The target was the Arc-like DNA binding domain-containing protein from Pseudomonas.

Target sequence: MSKEELQVNFRMPASLKRDLEAAAKSNGRSLTSEVVMRLEVSVALDTPSPDRFLSADRALALAEYARKDVATNVQERVQRFILAAANAGVTETLVRLDDYNLAELPSEKLEFLKRLVKALEEQGYKVALDELSSIRIDFSNPPD

Starting minibinder sequence: SNEPATLEEALELQKVLFAMDKEIKTLARKAAEKKDPEKMALAQEIKTKLNQMNEHVAGARESADNKNQAIKLAEEVGQLLKELAQ

Backbone model:
Amino acid sequence: MSKEELQVNFRMPASLKRDLEAAAKSNGRSLTSEVVMRLEVSVALDTPSPDRFLSADRALALAEYARKDVATNVQERVQRFILAAANAGVTETLVRLDDYNLAELPSEKLEFLKRLVKALEEQGYKVALDELSSIRIDFSNPPD
Amino acid sequence: SNEPATLEEALELQKVLFAMDKEIKTLARKAAEKKDPEKMALAQEIKTKLNQMNEHVAGARESADNKNQAIKLAEEVGQLLKELAQ
Repeated sequence: MSKEELQVNFRMPASLKRDLEAAAKSNGRSLTSEVVMRLEVSVALDTPSPDRFLSADRALALAEYARKDVATNVQERVQRFILAAANAGVTETLVRLDDYNLAELPSEKLEFLKRLVKALEEQGYKVALDELSSIRIDFSNPPD
Repeated sequence: SNEPATLEEALELQKVLFAMDKEIKTLARKAAEKKDPEKMALAQEIKTKLNQMNEHVAGARESADNKNQAIKLAEEVGQLLKELAQ
């Protein structure tokens, strides 16, 4: 039985489209398939249903996503902890990073941390990165 | 207890977590500087338990299991930090 597919039209930044096109080519699939896969993984990460099992190819995509480079894994951990804190009514969180062994990476592989901190600060968080082992994130008094 | 953490309880667990995070960084650095293999191994055990505690504190408002695990880990880490400091 064919899967039901519905057309959706939206606009995206050109740089995002280029990044997705490069990822699709690297993964050997169409841009549409790349976007749909990423959206399905994202939905599965947000609200896993106890009544529904992921397909094996979606579970593999999640496993490959989780094994991607350290930059992606750190960014996702940070986002998960911010959301957990906000949902708990808490305005500060600690994200431990010891398990990534970041101090063993060459300095060029650590540039993503500068970008991560800058991105968080641009969104109004106060951020303190402690010796590559943890990051403290505070959103109790965002700037105007 | 079988109830998720209150906001006050979650804030107290976070305070403990922050203090332990600061303490392990100081003690682990000292162990590494002295190249003391027994203390370096103990510091690594503490870091592993603190990572687990961090996850449970984050979920303590949603689940009594997370609250209770965070408390248990805080007690275990507290004891190990005392041992490492000696």

All structures and binding outcomes described here were predicted computationally, and none was measured.

In the first round, mutating binder glutamine 14 to threonine was predicted to diminish binding. Gln14, in helix 1, had hydrogen-bonded to the backbone of target Glu92, whereas the shorter threonine only grazed Val90 and Glu92, probably lacking the reach for that bond. Elsewhere, binder Leu7 settled against target Gly89 and binder Asn51 bonded to target Asp98, but binder Asn54 lost its hydrogen bond to the target's Arg96 backbone. The starting sequence remained the working design.

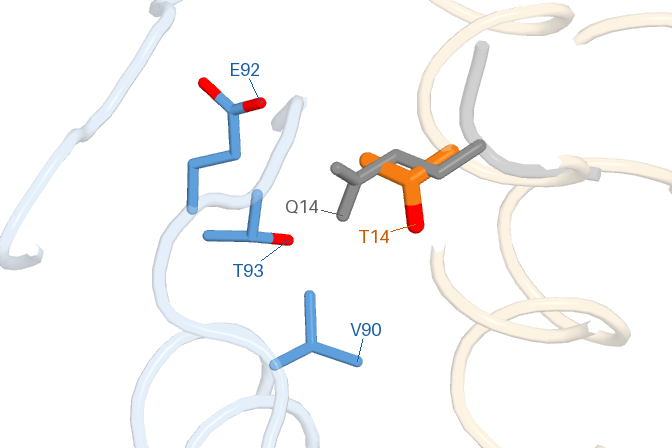
Binder glutamine 14 (old side chain, gray) to threonine (new side chain, orange), with target Val90, Glu92 and Thr93 (blue). Only one of the repeated predictions is pictured each time, with dashes for its possible hydrogen bonds; the text goes by what most predictions agree on, which may be fewer bonds.

Changing leucine 7 to phenylalanine was predicted to diminish binding sharply. This helix 1 leucine had only brushed target Ala88, Gly89 and Val90, yet the variant could not be placed reliably on the target. The aromatic ring may have been too bulky, although such faint contacts did not account for so large an effect.

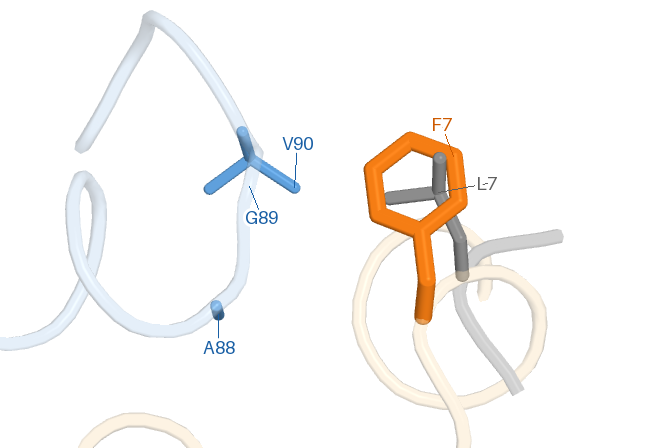
Leucine 7 to phenylalanine, with target Ala88, Gly89 and Val90.

The mutation of leucine 7 to asparagine was also predicted to diminish binding greatly, and again no dependable complex emerged. Asparagine is polar and no larger than leucine, so bulk alone could not explain both results. The position may need leucine's particular combination of shape and hydrophobicity, and Leu7 was retained.

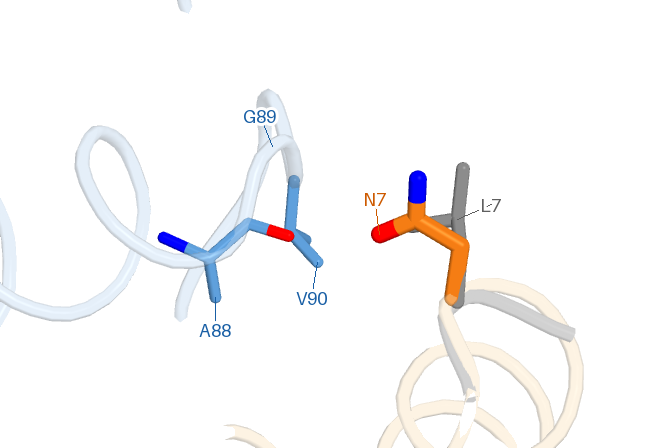
Leucine 7 to asparagine, overlaid on the working design's pose, with target Ala88, Gly89 and Val90.

In helix 2, replacing glutamate 62 with leucine was predicted to diminish binding severely. The glutamate had made only glancing contact with target Asn87, and the variant's position on the target was uncertain. Removing a charge from the edge of the interface may have mattered, but the contacts offered no clear explanation.

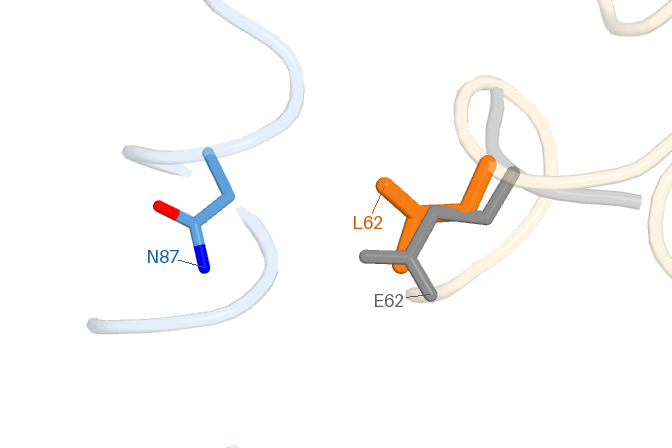
Glutamate 62 to leucine, with target Asn87.

Mutating leucine 11 to lysine was predicted to diminish binding. From helix 1, Leu11 had rested against Val90 in a target loop, while the lysine variant gave no trustworthy binding arrangement. A charged side chain was presumably a poor partner for the nonpolar valine.

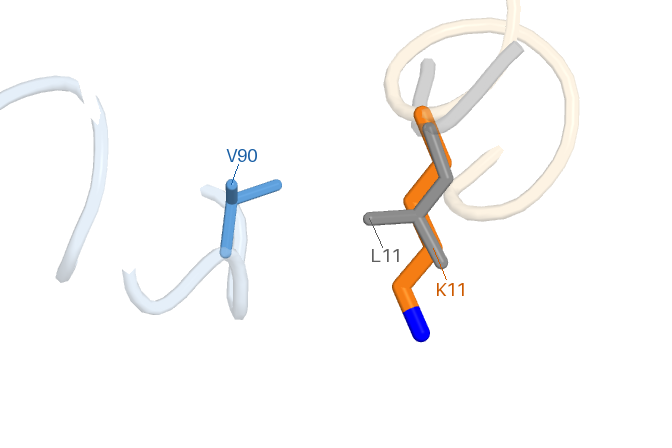
Leucine 11 to lysine, with target Val90.

For leucine 17 to valine, also in helix 1, the prediction was diminished binding. The leucine had lain against Leu94 on a target strand, which the shorter valine scarcely reached. Binder Asn54 also lost both its close contact with target Arg96 and its hydrogen bond to that residue's backbone. Shortening this hydrophobic side chain therefore appeared to loosen the fit along the strand.

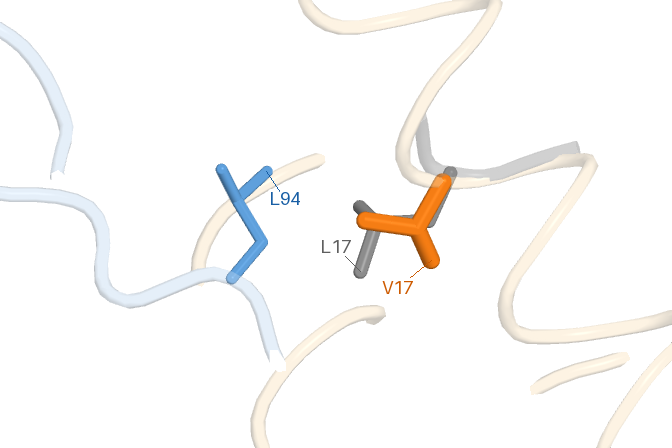
Leucine 17 to valine, with target Leu94.

The charge reversal of lysine 25 to glutamate was predicted to diminish binding substantially. Lys25, in helix 1, had leaned on target Asp130, formed a salt bridge with it and hydrogen-bonded to target Ser134. The variant yielded no reliable complex. Glutamate probably replaced attraction with repulsion, particularly as binder Asp21 already placed a negative charge near target Asp130.

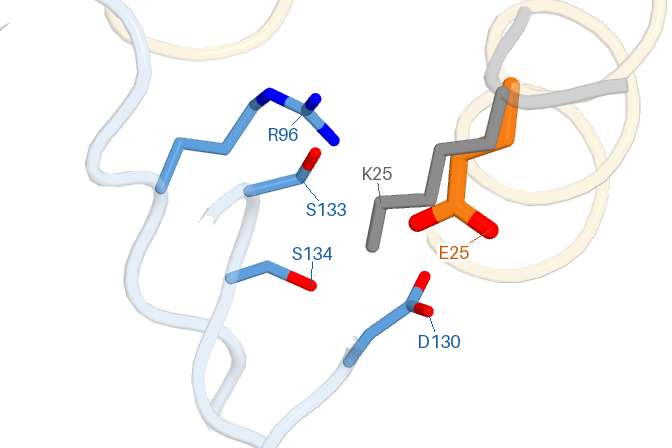
Lysine 25 to glutamate, with target Arg96, Asp130, Ser133 and Ser134.

Truncating glutamate 55 to alanine was predicted to diminish binding markedly. This helix 2 glutamate had formed a salt bridge with Arg80 and pressed against Phe81, both on a target helix. With alanine, the binding geometry could not be established. A methyl group supplies neither the charge nor the reach of glutamate, and either loss could have contributed.

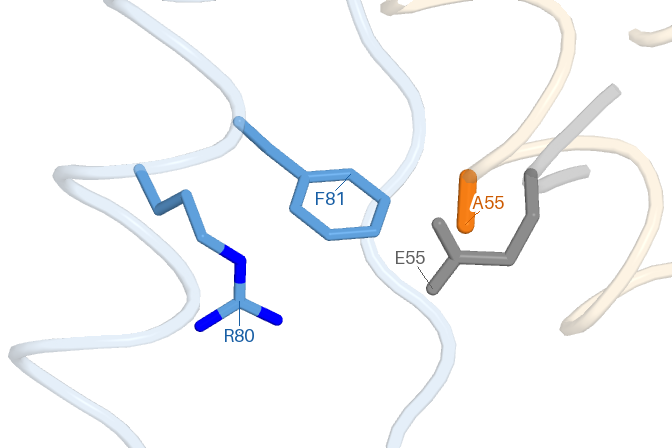
Glutamate 55 to alanine, with target Arg80 and Phe81.

Changing glycine 59 to tyrosine was predicted to boost binding greatly. Having no side chain, this helix 2 residue had made no consistent contact with the target. The tyrosine hydrogen-bonded to target Arg80 and lay against target Ala84, a role suited to a large ring bearing a hydroxyl group. Replacing the flexible glycine may also have steadied the binder's helix. The Tyr59 variant became the working design.

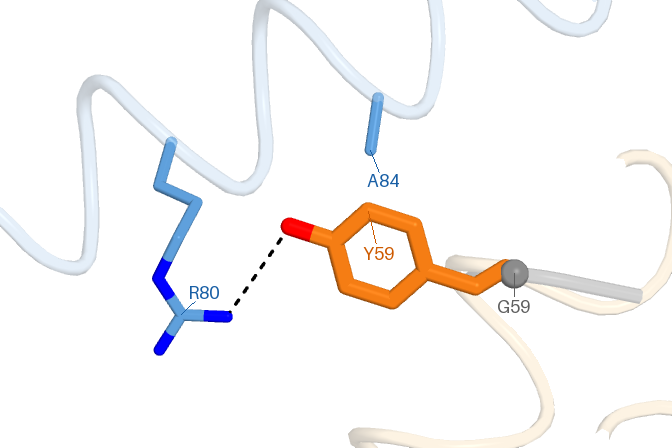
Glycine 59 to tyrosine, with target Arg80 and Ala84.

On this background, mutating alanine 58 to valine was predicted to leave binding essentially unchanged. The alanine, in helix 2, had sat against target Phe81, and valine preserved this contact while also meeting Ala84 and Ala85. The added nonpolar contact may have been offset by valine's lower preference for helices. The working design kept Ala58.

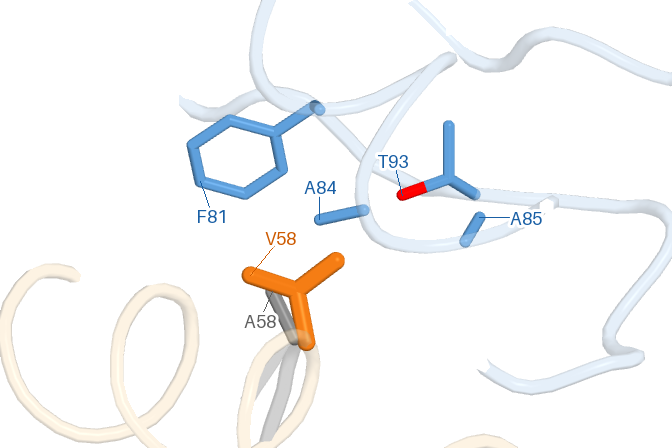
Alanine 58 to valine, with target Phe81, Ala84, Ala85 and Thr93.

Substitution of leucine 50 by glutamine was predicted to diminish binding strongly. Leu50, in helix 2, had nestled against target Arg96, and the glutamine variant could not be positioned with any certainty. Arginine has a hydrocarbon stem beneath its charged tip, and leucine may have covered that stem better than a polar amide could.

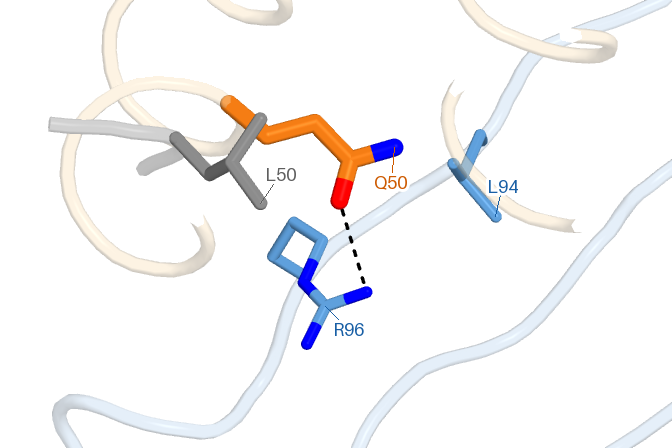
Leucine 50 to glutamine, with target Leu94 and Arg96.

A large drop in binding was predicted when asparagine 54 was changed to histidine. From helix 2, the asparagine had contacted target Phe81 and Arg96 and hydrogen-bonded to the backbone at Leu94 and Arg96. Histidine also touched Val95 and retained all these interactions except the bond to Leu94. Asparagine's compact amide can donate and accept hydrogen bonds simultaneously along a strand edge, and the larger ring probably could not reproduce that geometry.

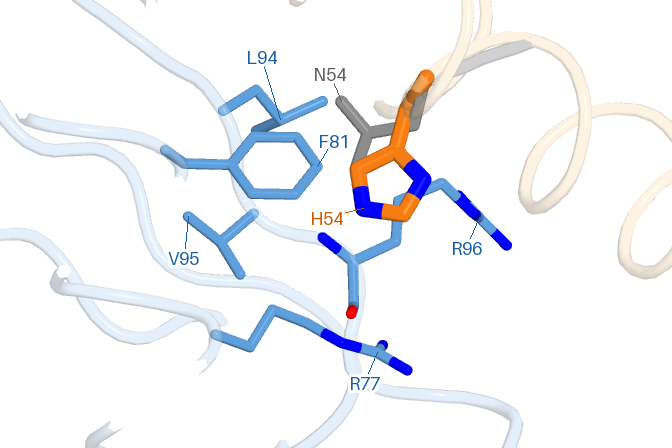
Asparagine 54 to histidine, with target Arg77, Phe81, Leu94, Val95 and Arg96.

Mutating alanine 10 to methionine was predicted to boost binding. The alanine, in helix 1, had no persistent contact with the target, whereas methionine reached target Val90. Binder Gln14 now also rested against that valine. The long, flexible, nonpolar side chain seemed to extend the cover that binder Leu11 already gave this loop residue. Met10 joined Tyr59 in the working design.

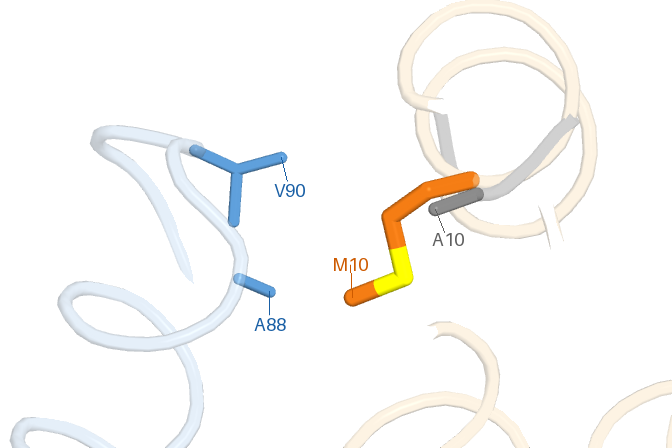
Alanine 10 to methionine, with target Ala88 and Val90.

Exchanging lysine 25 for arginine was predicted to have little effect on binding. Arginine maintained the close contact and salt bridge with target Asp130 and the hydrogen bond to Ser134. It also touched target Glu131, while binder Lys47 came against target Asp98. Together with the glutamate result, this suggested that positive charge mattered more than which basic residue supplied it. Lys25 stayed in the working design.

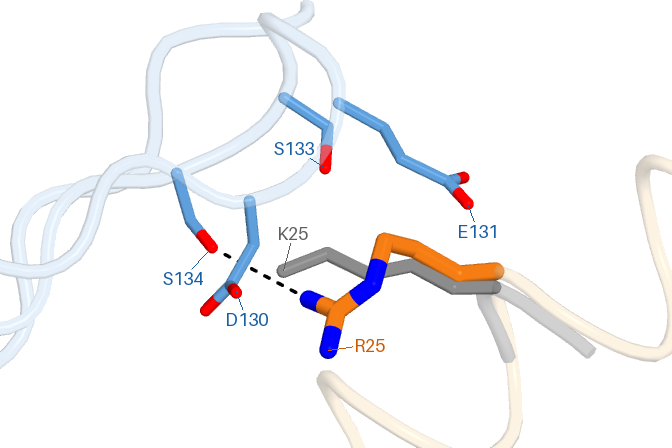
Lysine 25 to arginine, with target Asp130, Glu131, Ser133 and Ser134.

The mutation of methionine 10 to serine was predicted to diminish binding considerably. Serine made only marginal contact with target Val90, and binder Gln14 lost its own contact with that residue. Like the original alanine, serine was probably too short to cover the valine, and its polarity may have been a further drawback. Met10 was kept.

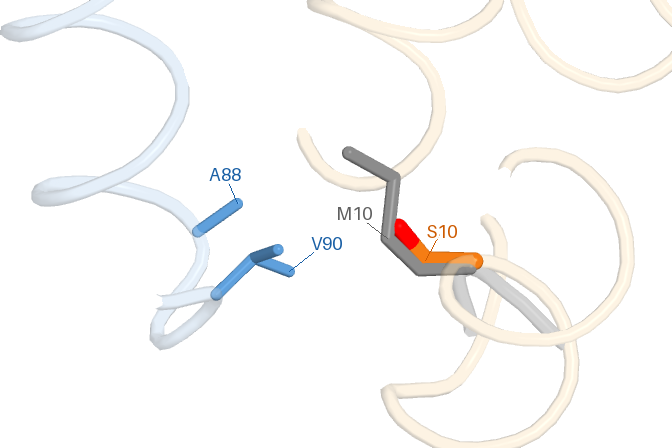
Methionine 10 to serine, with target Ala88 and Val90.

When lysine 22 was changed to leucine, predicted binding remained about the same. Neither side chain engaged the target consistently from this helix 1 position, which probably explained why losing the charge made so little difference. The mutation was not carried forward.

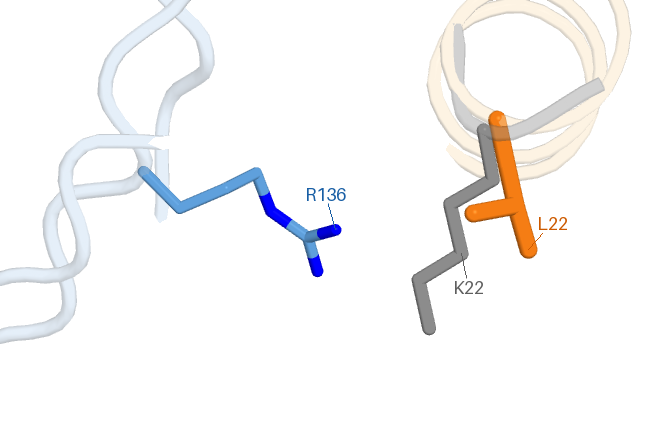
Lysine 22 to leucine, with target Arg136.

The best design overall combined glycine 59 to tyrosine with alanine 10 to methionine. Its interface was modelled with confidence, and it was predicted to bind far better than the starting design.

Final minibinder sequence: SNEPATLEEMLELQKVLFAMDKEIKTLARKAAEKKDPEKMALAQEIKTKLNQMNEHVAYARESADNKNQAIKLAEEVGQLLKELAQ

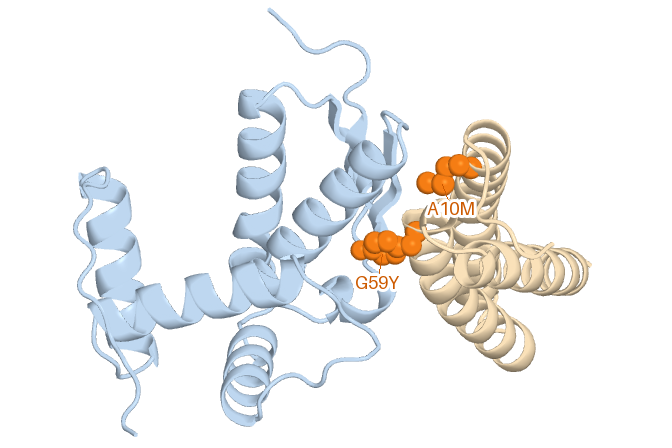
The whole final complex, with the target in pale blue, the binder in pale orange and the changed side chains, Met10 and Tyr59, as orange spheres.

Along helix 1, the predictions favored long nonpolar side chains at binder positions 10 and 11 to cover target Val90, and leucine at 17 to reach target Leu94. Glutamine at 14 supplied a hydrogen bond to the target's Glu92 backbone, and position 25 called for lysine or arginine opposite target Asp130. Binder Phe18 against the target's strands, and the salt bridges from binder Asp21 and Arg29 to target Arg96 and Glu131, respectively, also formed part of the interface but were not tested.

Along helix 2, the predictions favored leucine at 50 against target Arg96 and asparagine at 54 to bond with the strand backbone. Facing the target helix, they favored glutamate at 55 and tyrosine at 59, both engaging Arg80, with a small nonpolar residue at 58 against Phe81. Binder Asn51 and Arg61 added untested hydrogen bonds to target Arg96 and the Ala88 backbone, respectively.

The predictions argued against shortening side chains that reached the target, placing polar or charged residues at the hydrophobic contacts, putting negative charge at position 25 or introducing histidine at 54. They also favored leaving binder Leu7 and Glu62 alone, despite their faint contacts. Extra contact did not always help: the predicted gains came where a very small residue gave way to one that could reach nearby target surface while preserving the existing hydrogen bonds and salt bridges.